# Editing an antibody Fv against a GIY-YIG nuclease family protein

Target, a GIY-YIG nuclease family protein from an Acetobacteraceae bacterium: MPSSGMGRYYPLTNEEISQAVKVTRPGAYALGHINKGSAFCVDYIGRSDADLADCLKKHAEAKQYPYFKFMCLKSAKAAFEKECNLYHDFKPDGNDKHPEDSKGNTKEKCPRCPKI

Starting Fv: VH: QVQLQQSDAELVKPGASVKISCKASGYDSTGYKLHWVKQKPEQGLEWIGYIIIYYDILKYNEKFKGKATLTADKSSSTAYMQLNSLTSEDSAVYFCKMGKLGYWGQGTTLTVSS VL: DIVMTQSQKFMSTSLGNRVSVTCKASQNIYKRLAWFQQKPGQSPKTLIYSASTRASGVPDRFTGSGSGTDFTLTINNVQSEDLAEYFCQQQYPFPRTFGGGTKLEIK

Numbering is sequential along each chain. Binder residues are marked heavy or light, and unmarked residues are the target's. All structures and binding effects described here were computed; none were measured.

The site consisted mostly of loops. The heavy chain lay along K91 to H98 and reached K107 and C113, while the light chain covered Q64 to P66, D93 and G94. Each variant was made from the baseline, the best design so far, and compared with it.

## Heavy Y32R + heavy Y54F

Heavy Y32 lay against D96 and K97, hydrogen-bonding to the latter, and heavy Y54 rested on K107. Predicted binding was essentially unchanged, and the baseline stayed. The arginine formed a salt bridge with D96 but sat near the positive K97, effects that may have cancelled. The phenylalanine still met K107, suggesting that the hydroxyl was dispensable.

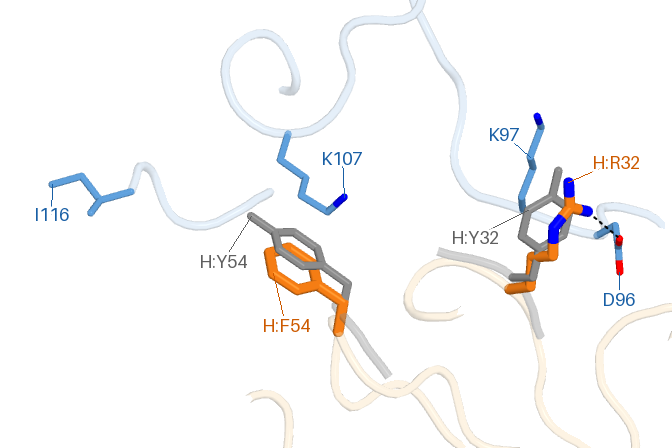
Heavy Y32R + heavy Y54F beside D96, K97 and K107, with old side chains gray, new ones orange and target residues blue. In every panel, a dashed line is a polar contact in that particular model; the description keeps to bonds found in a majority of the models.

## Light K31R + light F94Y

Light K31 only grazed A62 to Q64, while light F94 packed on D93 and bonded to it through its own backbone. The variant was level with the baseline by the score and was not kept. The arginine settled against K63, but the tyrosine retained only the packing, and the salt bridge from heavy K59 to D93 disappeared, perhaps offsetting the gain.

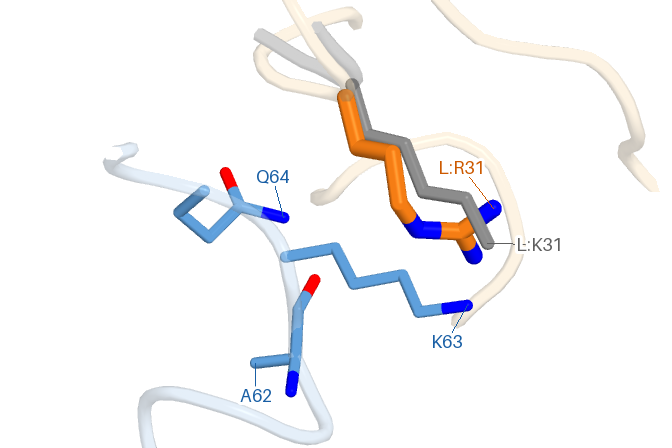
Light K31R beside A62, K63 and Q64.

## Light Y30W + light P93S + light F94Y

Light Y30 covered Q64 and P66, light P93 brushed D93, and light F94 held that same aspartate. These edits were predicted to weaken binding. No reliable pose emerged, so contacts could not explain the loss. A bulkier ring or a loop loosened by losing proline may have contributed.

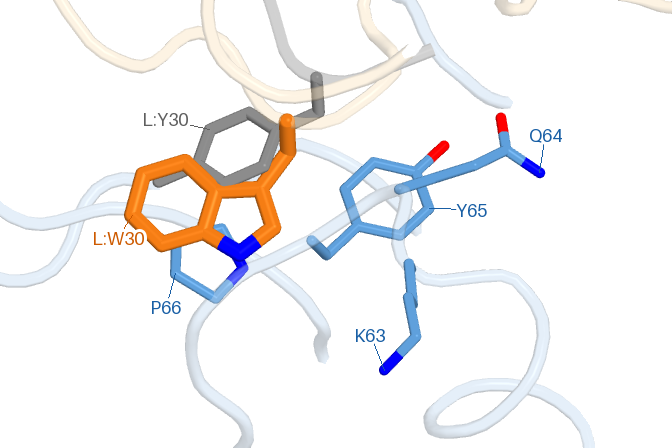
Light Y30W beside K63, Q64, Y65 and P66.

## Light K31W + light R32Y

Light K31 lay at the fringe of A62 to Q64, and light R32 hydrogen-bonded to the Q64 backbone. This variant was expected to be a far weaker binder. Its placement was too uncertain to assign contacts, though two rigid aromatics may suit this polar loop less well than flexible, positive side chains.

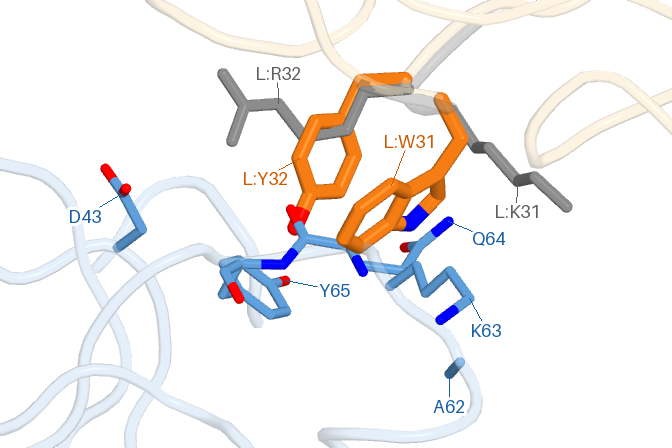
Light R32Y + light K31W, laid onto the earlier pose, near D43, K63, Q64 and Y65.

## Light K31R + light Y92M + light F94Y

Light Y92 hydrogen-bonded to Q64 and Y65 and packed on Y65, D93 and G94. Light K31 skimmed A62 to Q64, and light F94 sat on D93. The variant was predicted to bind more tightly and became the baseline.

The methionine lay across D43, Y65 and D93, light R31 met K63 and bonded to Q64 through its backbone, and light Y94 stayed on D93. Since the other two edits had been neutral as a pair, light Y92M appeared decisive in this background. Nonpolar packing may have suited the spot better than the tyrosine's hydrogen bonds.

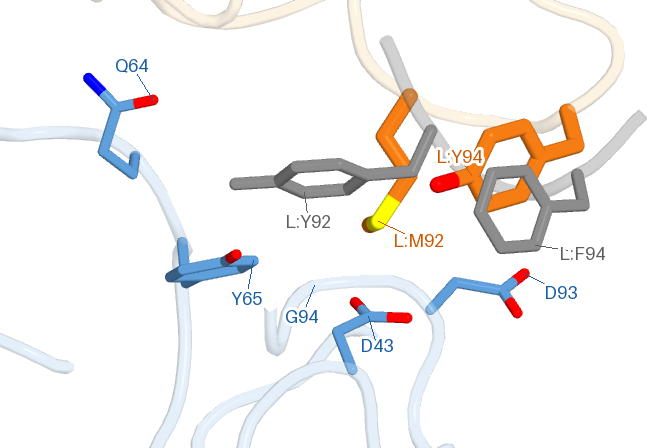
Light Y92M + light F94Y among D43, Q64, Y65, D93 and G94.

## Heavy Y54Q + heavy G99Y

Heavy Y54 leaned on K107, and heavy G99 scarcely reached D96. The pair proved inferior by the score. The new tyrosine packed on D96, but the glutamine found no steady partner. The backbone bond from heavy K100 to D96 and the heavy K59 salt bridge also vanished, so the added bulk may have disturbed neighbouring contacts.

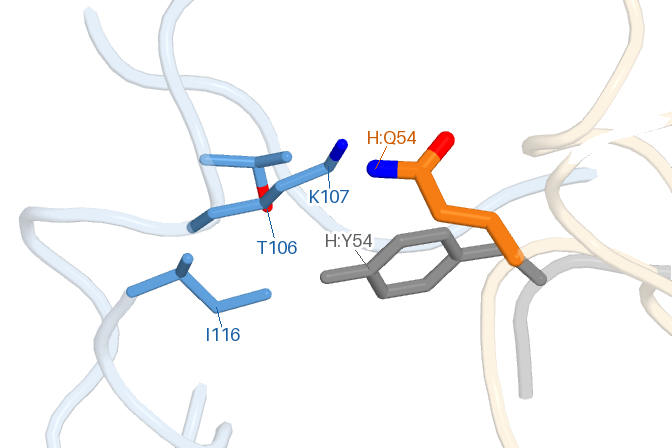
Heavy Y54Q near T106, K107 and I116.

## Heavy G99L + light Y30F + light S50D

Light Y30 spanned Q64 and P66, while heavy G99 and light S50 were marginal to D96 and Q64, respectively. A large weakening of binding was predicted. The phenylalanine kept only P66, the leucine and aspartate added no real contact, and heavy K59 again lost D93. These modest changes did not fully explain so large a drop.

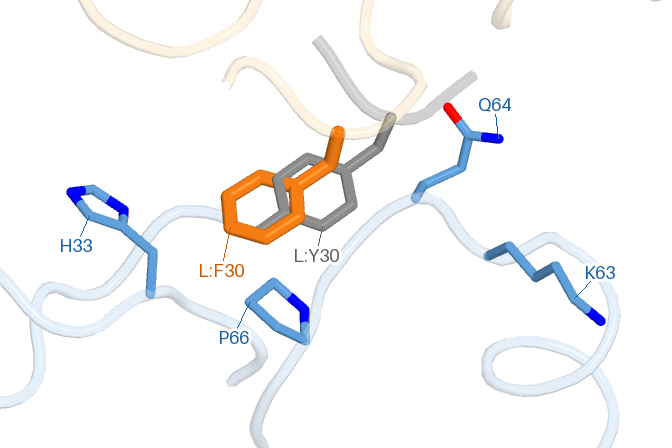
Light Y30F near H33, K63, Q64 and P66.

## Heavy Y54L + light Y94I

Both tyrosines made packing contacts, heavy Y54 with K107 and light Y94 with D93. The variant was predicted to bind more weakly. The isoleucine still touched D93, but the leucine lost K107, and light R32 traded its Q64 bond for a salt bridge with D43. Flat rings may have fitted one or both sites better than branched chains.

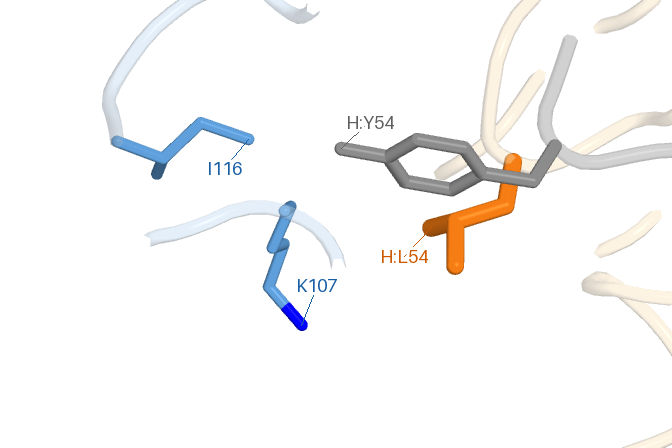
Heavy Y54L near K107 and I116.

## Heavy D28Y + heavy Y54W + light Y30I

Heavy D28 had no steady partner, heavy Y54 met K107, and light Y30 lay over Q64 and P66. The result was expected to be a weaker binder. Neither new aromatic engaged the target, so not every ring could replace heavy Y54. The isoleucine only skimmed K63, Q64 and P66, and light R31 slipped off K63, suggesting poorer coverage of that loop.

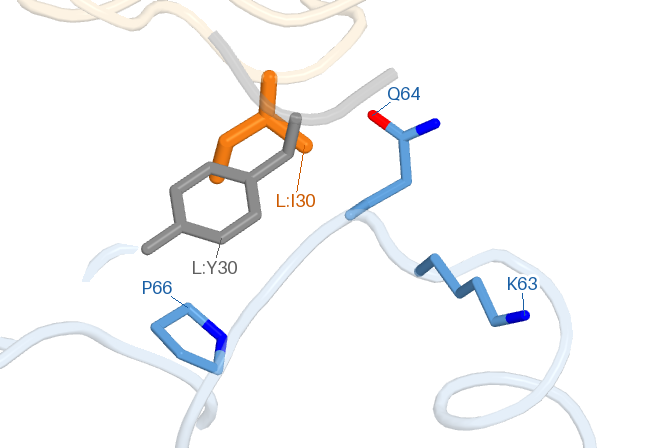
Light Y30I beside K63, Q64 and P66.

## Heavy T30D + heavy Y55R

Heavy T30 made no consistent contact, whereas heavy Y55 hydrogen-bonded to H98 and packed on H98 and C113. Together the edits were predicted to strengthen binding, and both were carried forward.

The aspartate hydrogen-bonded to T106, and the long arginine lay along H98, K107 and C113. Backbone bonds also formed from heavy G31 to H98 and from light Y94 to D93. The wider contact plausibly helped, although neither edit was tested alone.

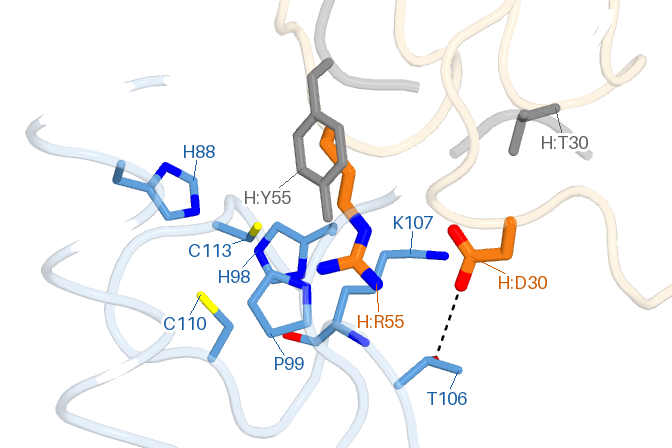
Heavy Y55R + heavy T30D near H98, T106, K107 and C113.

## Light S50R + light M92F

In the current baseline, light S50 hydrogen-bonded to Q64, and light M92 touched D43 and D93. This variant was superior by the score and became the baseline.

The arginine packed on Q64, the phenylalanine covered Y65, D93 and G94, and light R32 gained a salt bridge with D43. These gains apparently outweighed the loss of packing on K107 and of the heavy K100 bond to D96. The ring may have fitted well between the two target loops, but the credit belonged to the pair.

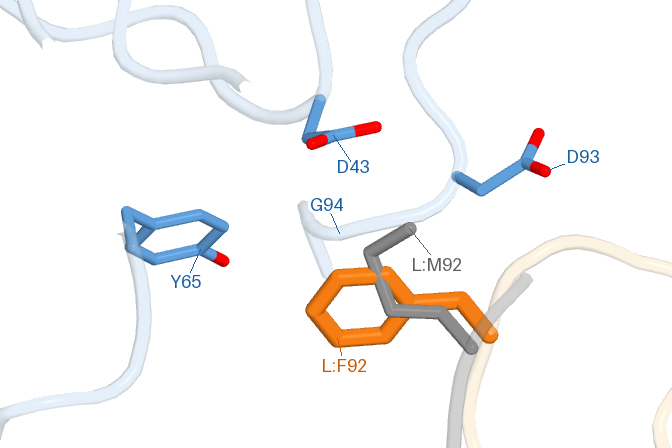
Light M92F among D43, Y65, D93 and G94.

## Heavy I52F + light P93T

Both original residues made only glancing contact, heavy I52 with Y87 and H98, and light P93 with D93. The variant was predicted to bind far more weakly. The phenylalanine reached H98 and the threonine bonded to D93, yet heavy Y32 and heavy K33 lost their bonds to K97 and P92, and heavy I57 left Y87. The new contacts may have displaced more valuable ones.

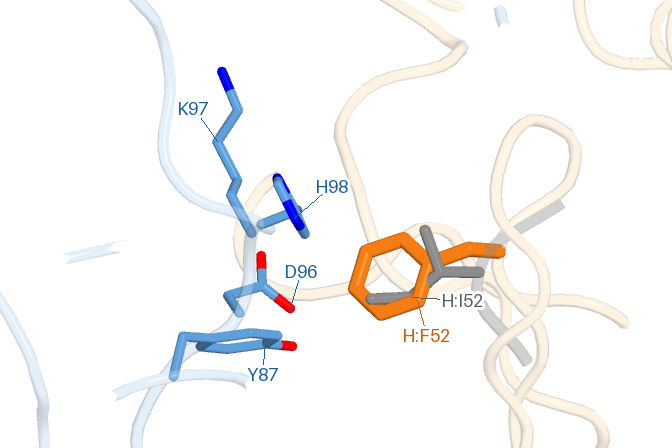
Heavy I52F near Y87, D96, K97 and H98.

## Heavy K33R + light R31G + light P93H

Heavy K33 bonded to the backbone of P92, N95 and D96, light R31 rested on K63, and light P93 grazed D93. By the score, this combination was far inferior. The Fv adopted a different pose, with the arginine bonding to the K91 backbone and pairing with D93, the histidine against target H33, and the glycine barely reaching Q64. The lysine's backbone network may have helped fix the original orientation.

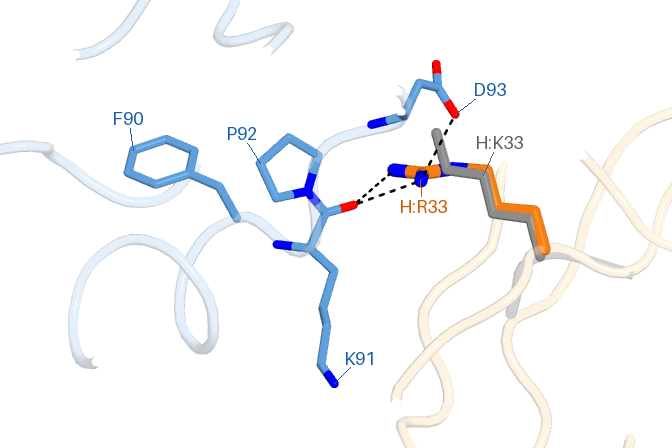
Heavy K33R near F90, K91, P92 and D93, with the old binder laid onto the new pose.

## Heavy Y32R + light F92L

Heavy Y32 packed on and bonded to K97, and light F92 covered Y65, D93 and G94. Weaker binding was predicted. The pose shifted, both new side chains made only faint contact, and the heavy chain lost links to P92, H98 and C113. As heavy Y32R had been tolerated in an earlier background, suspicion fell tentatively on the smaller leucine.

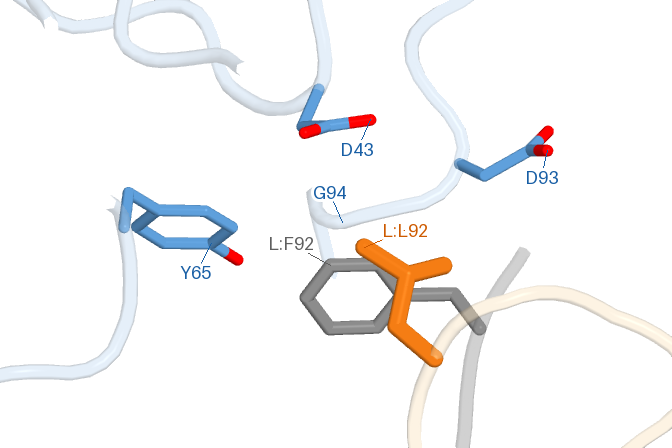
Light F92L near D43, Y65, D93 and G94.

## Light R50S + light F92R

Light R50 lay on Q64, and light F92 on Y65, D93 and G94. The variant was expected to be a weaker binder. The serine hardly reached Q64, and the arginine bonded to target H33 instead of covering the ring's patch. Heavy K59 also lost D93. The patch probably favored nonpolar packing, though the reversion to serine may have shared the blame.

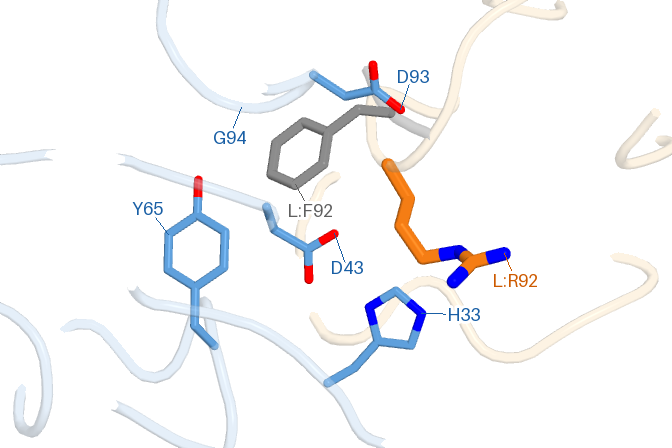
Light F92R near H33, D43, Y65, D93 and G94.

## Heavy R55I + heavy I57L

Heavy R55 packed on H98 and C113, and heavy I57 on Y87, H88 and K91. These edits were predicted to weaken binding. The new isoleucine kept both partners and added K115, which also paired with heavy D30, while the leucine lost H88. With gains as well as losses, the contacts offered no clear explanation.

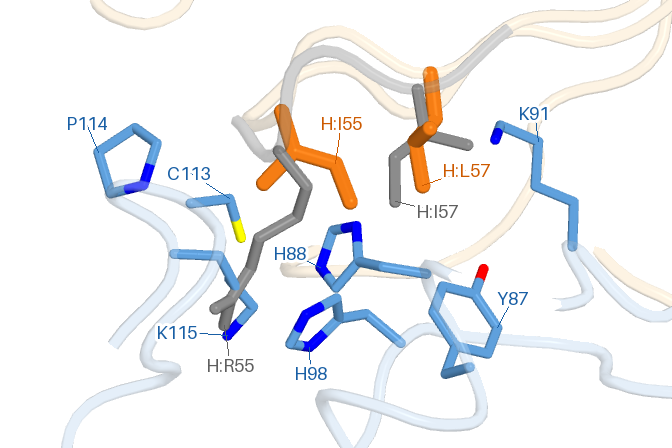
Heavy R55I + heavy I57L near Y87, H88, K91, H98, C113 and K115.

## Heavy G31L + heavy I52S + heavy I57V

Heavy G31 shared a backbone bond with H98, heavy I52 brushed Y87 and H98, and heavy I57 lay on Y87, H88 and K91. The variant was predicted to bind much more weakly. The leucine kept the backbone bond and reached E100, but the serine made no steady contact and the valine retained only K91. Shrinking both isoleucines may have left the surface around Y87 poorly filled.

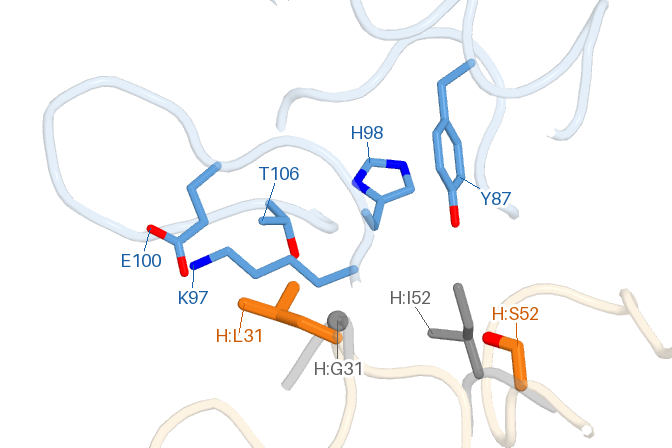
Heavy G31L + heavy I52S near Y87, K97, H98 and E100.

## The final design and the target's preferences

The best design was the baseline established by light S50R + light M92F: VH: QVQLQQSDAELVKPGASVKISCKASGYDSDGYKLHWVKQKPEQGLEWIGYIIIYRDILKYNEKFKGKATLTADKSSSTAYMQLNSLTSEDSAVYFCKMGKLGYWGQGTTLTVSS VL: DIVMTQSQKFMSTSLGNRVSVTCKASQNIYRRLAWFQQKPGQSPKTLIYRASTRASGVPDRFTGSGSGTDFTLTINNVQSEDLAEYFCQQQFPYPRTFGGGTKLEIK

Relative to the start, it carried heavy T30D + heavy Y55R + light K31R + light S50R + light Y92F + light F94Y. It was predicted to bind far more tightly, with a confidently modelled interface.

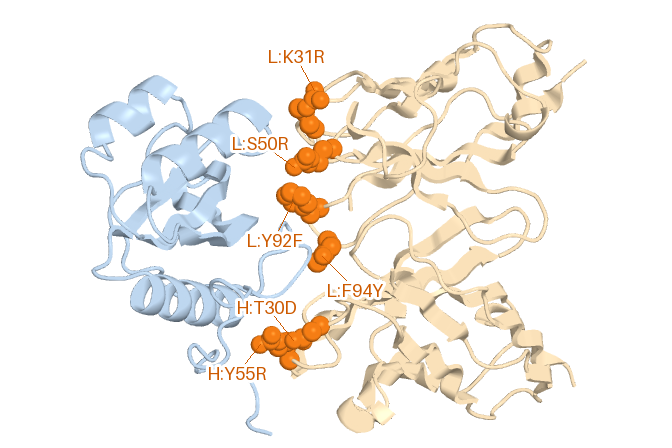
The final complex, with the target pale blue, the binder pale orange and side chains that differ from the start as orange spheres.

The predictions favored a polar hold on the P92 to H98 loop. Heavy G31 and heavy K33 bonded to its backbone, heavy Y32 to K97, and heavy K59 and light Y94 to D93. Alongside, they favored isoleucine at heavy 57 against Y87, H88 and K91, and arginine at heavy 55 across H98 and C113, introduced with aspartate at heavy 30.

In the light chain, they favored a sizeable nonpolar residue at 92, with phenylalanine covering Y65, D93 and G94. Around K63 to P66, they favored tyrosine at light 30 and arginines at light 31, 32 and 50, with light R32 also pairing with D43.

Variants fared worse when they replaced light Y30, light P93, heavy K33, heavy I52 or heavy I57, enlarged heavy G99, or put anything tested but phenylalanine in place of heavy Y54. The same held for aromatics at light 31 and 32, and for leucine or arginine at light 92. Because these edits came in combinations, each is a caution rather than an isolated effect. Overall, the predictions favored added packing that preserved the hold on the central loop.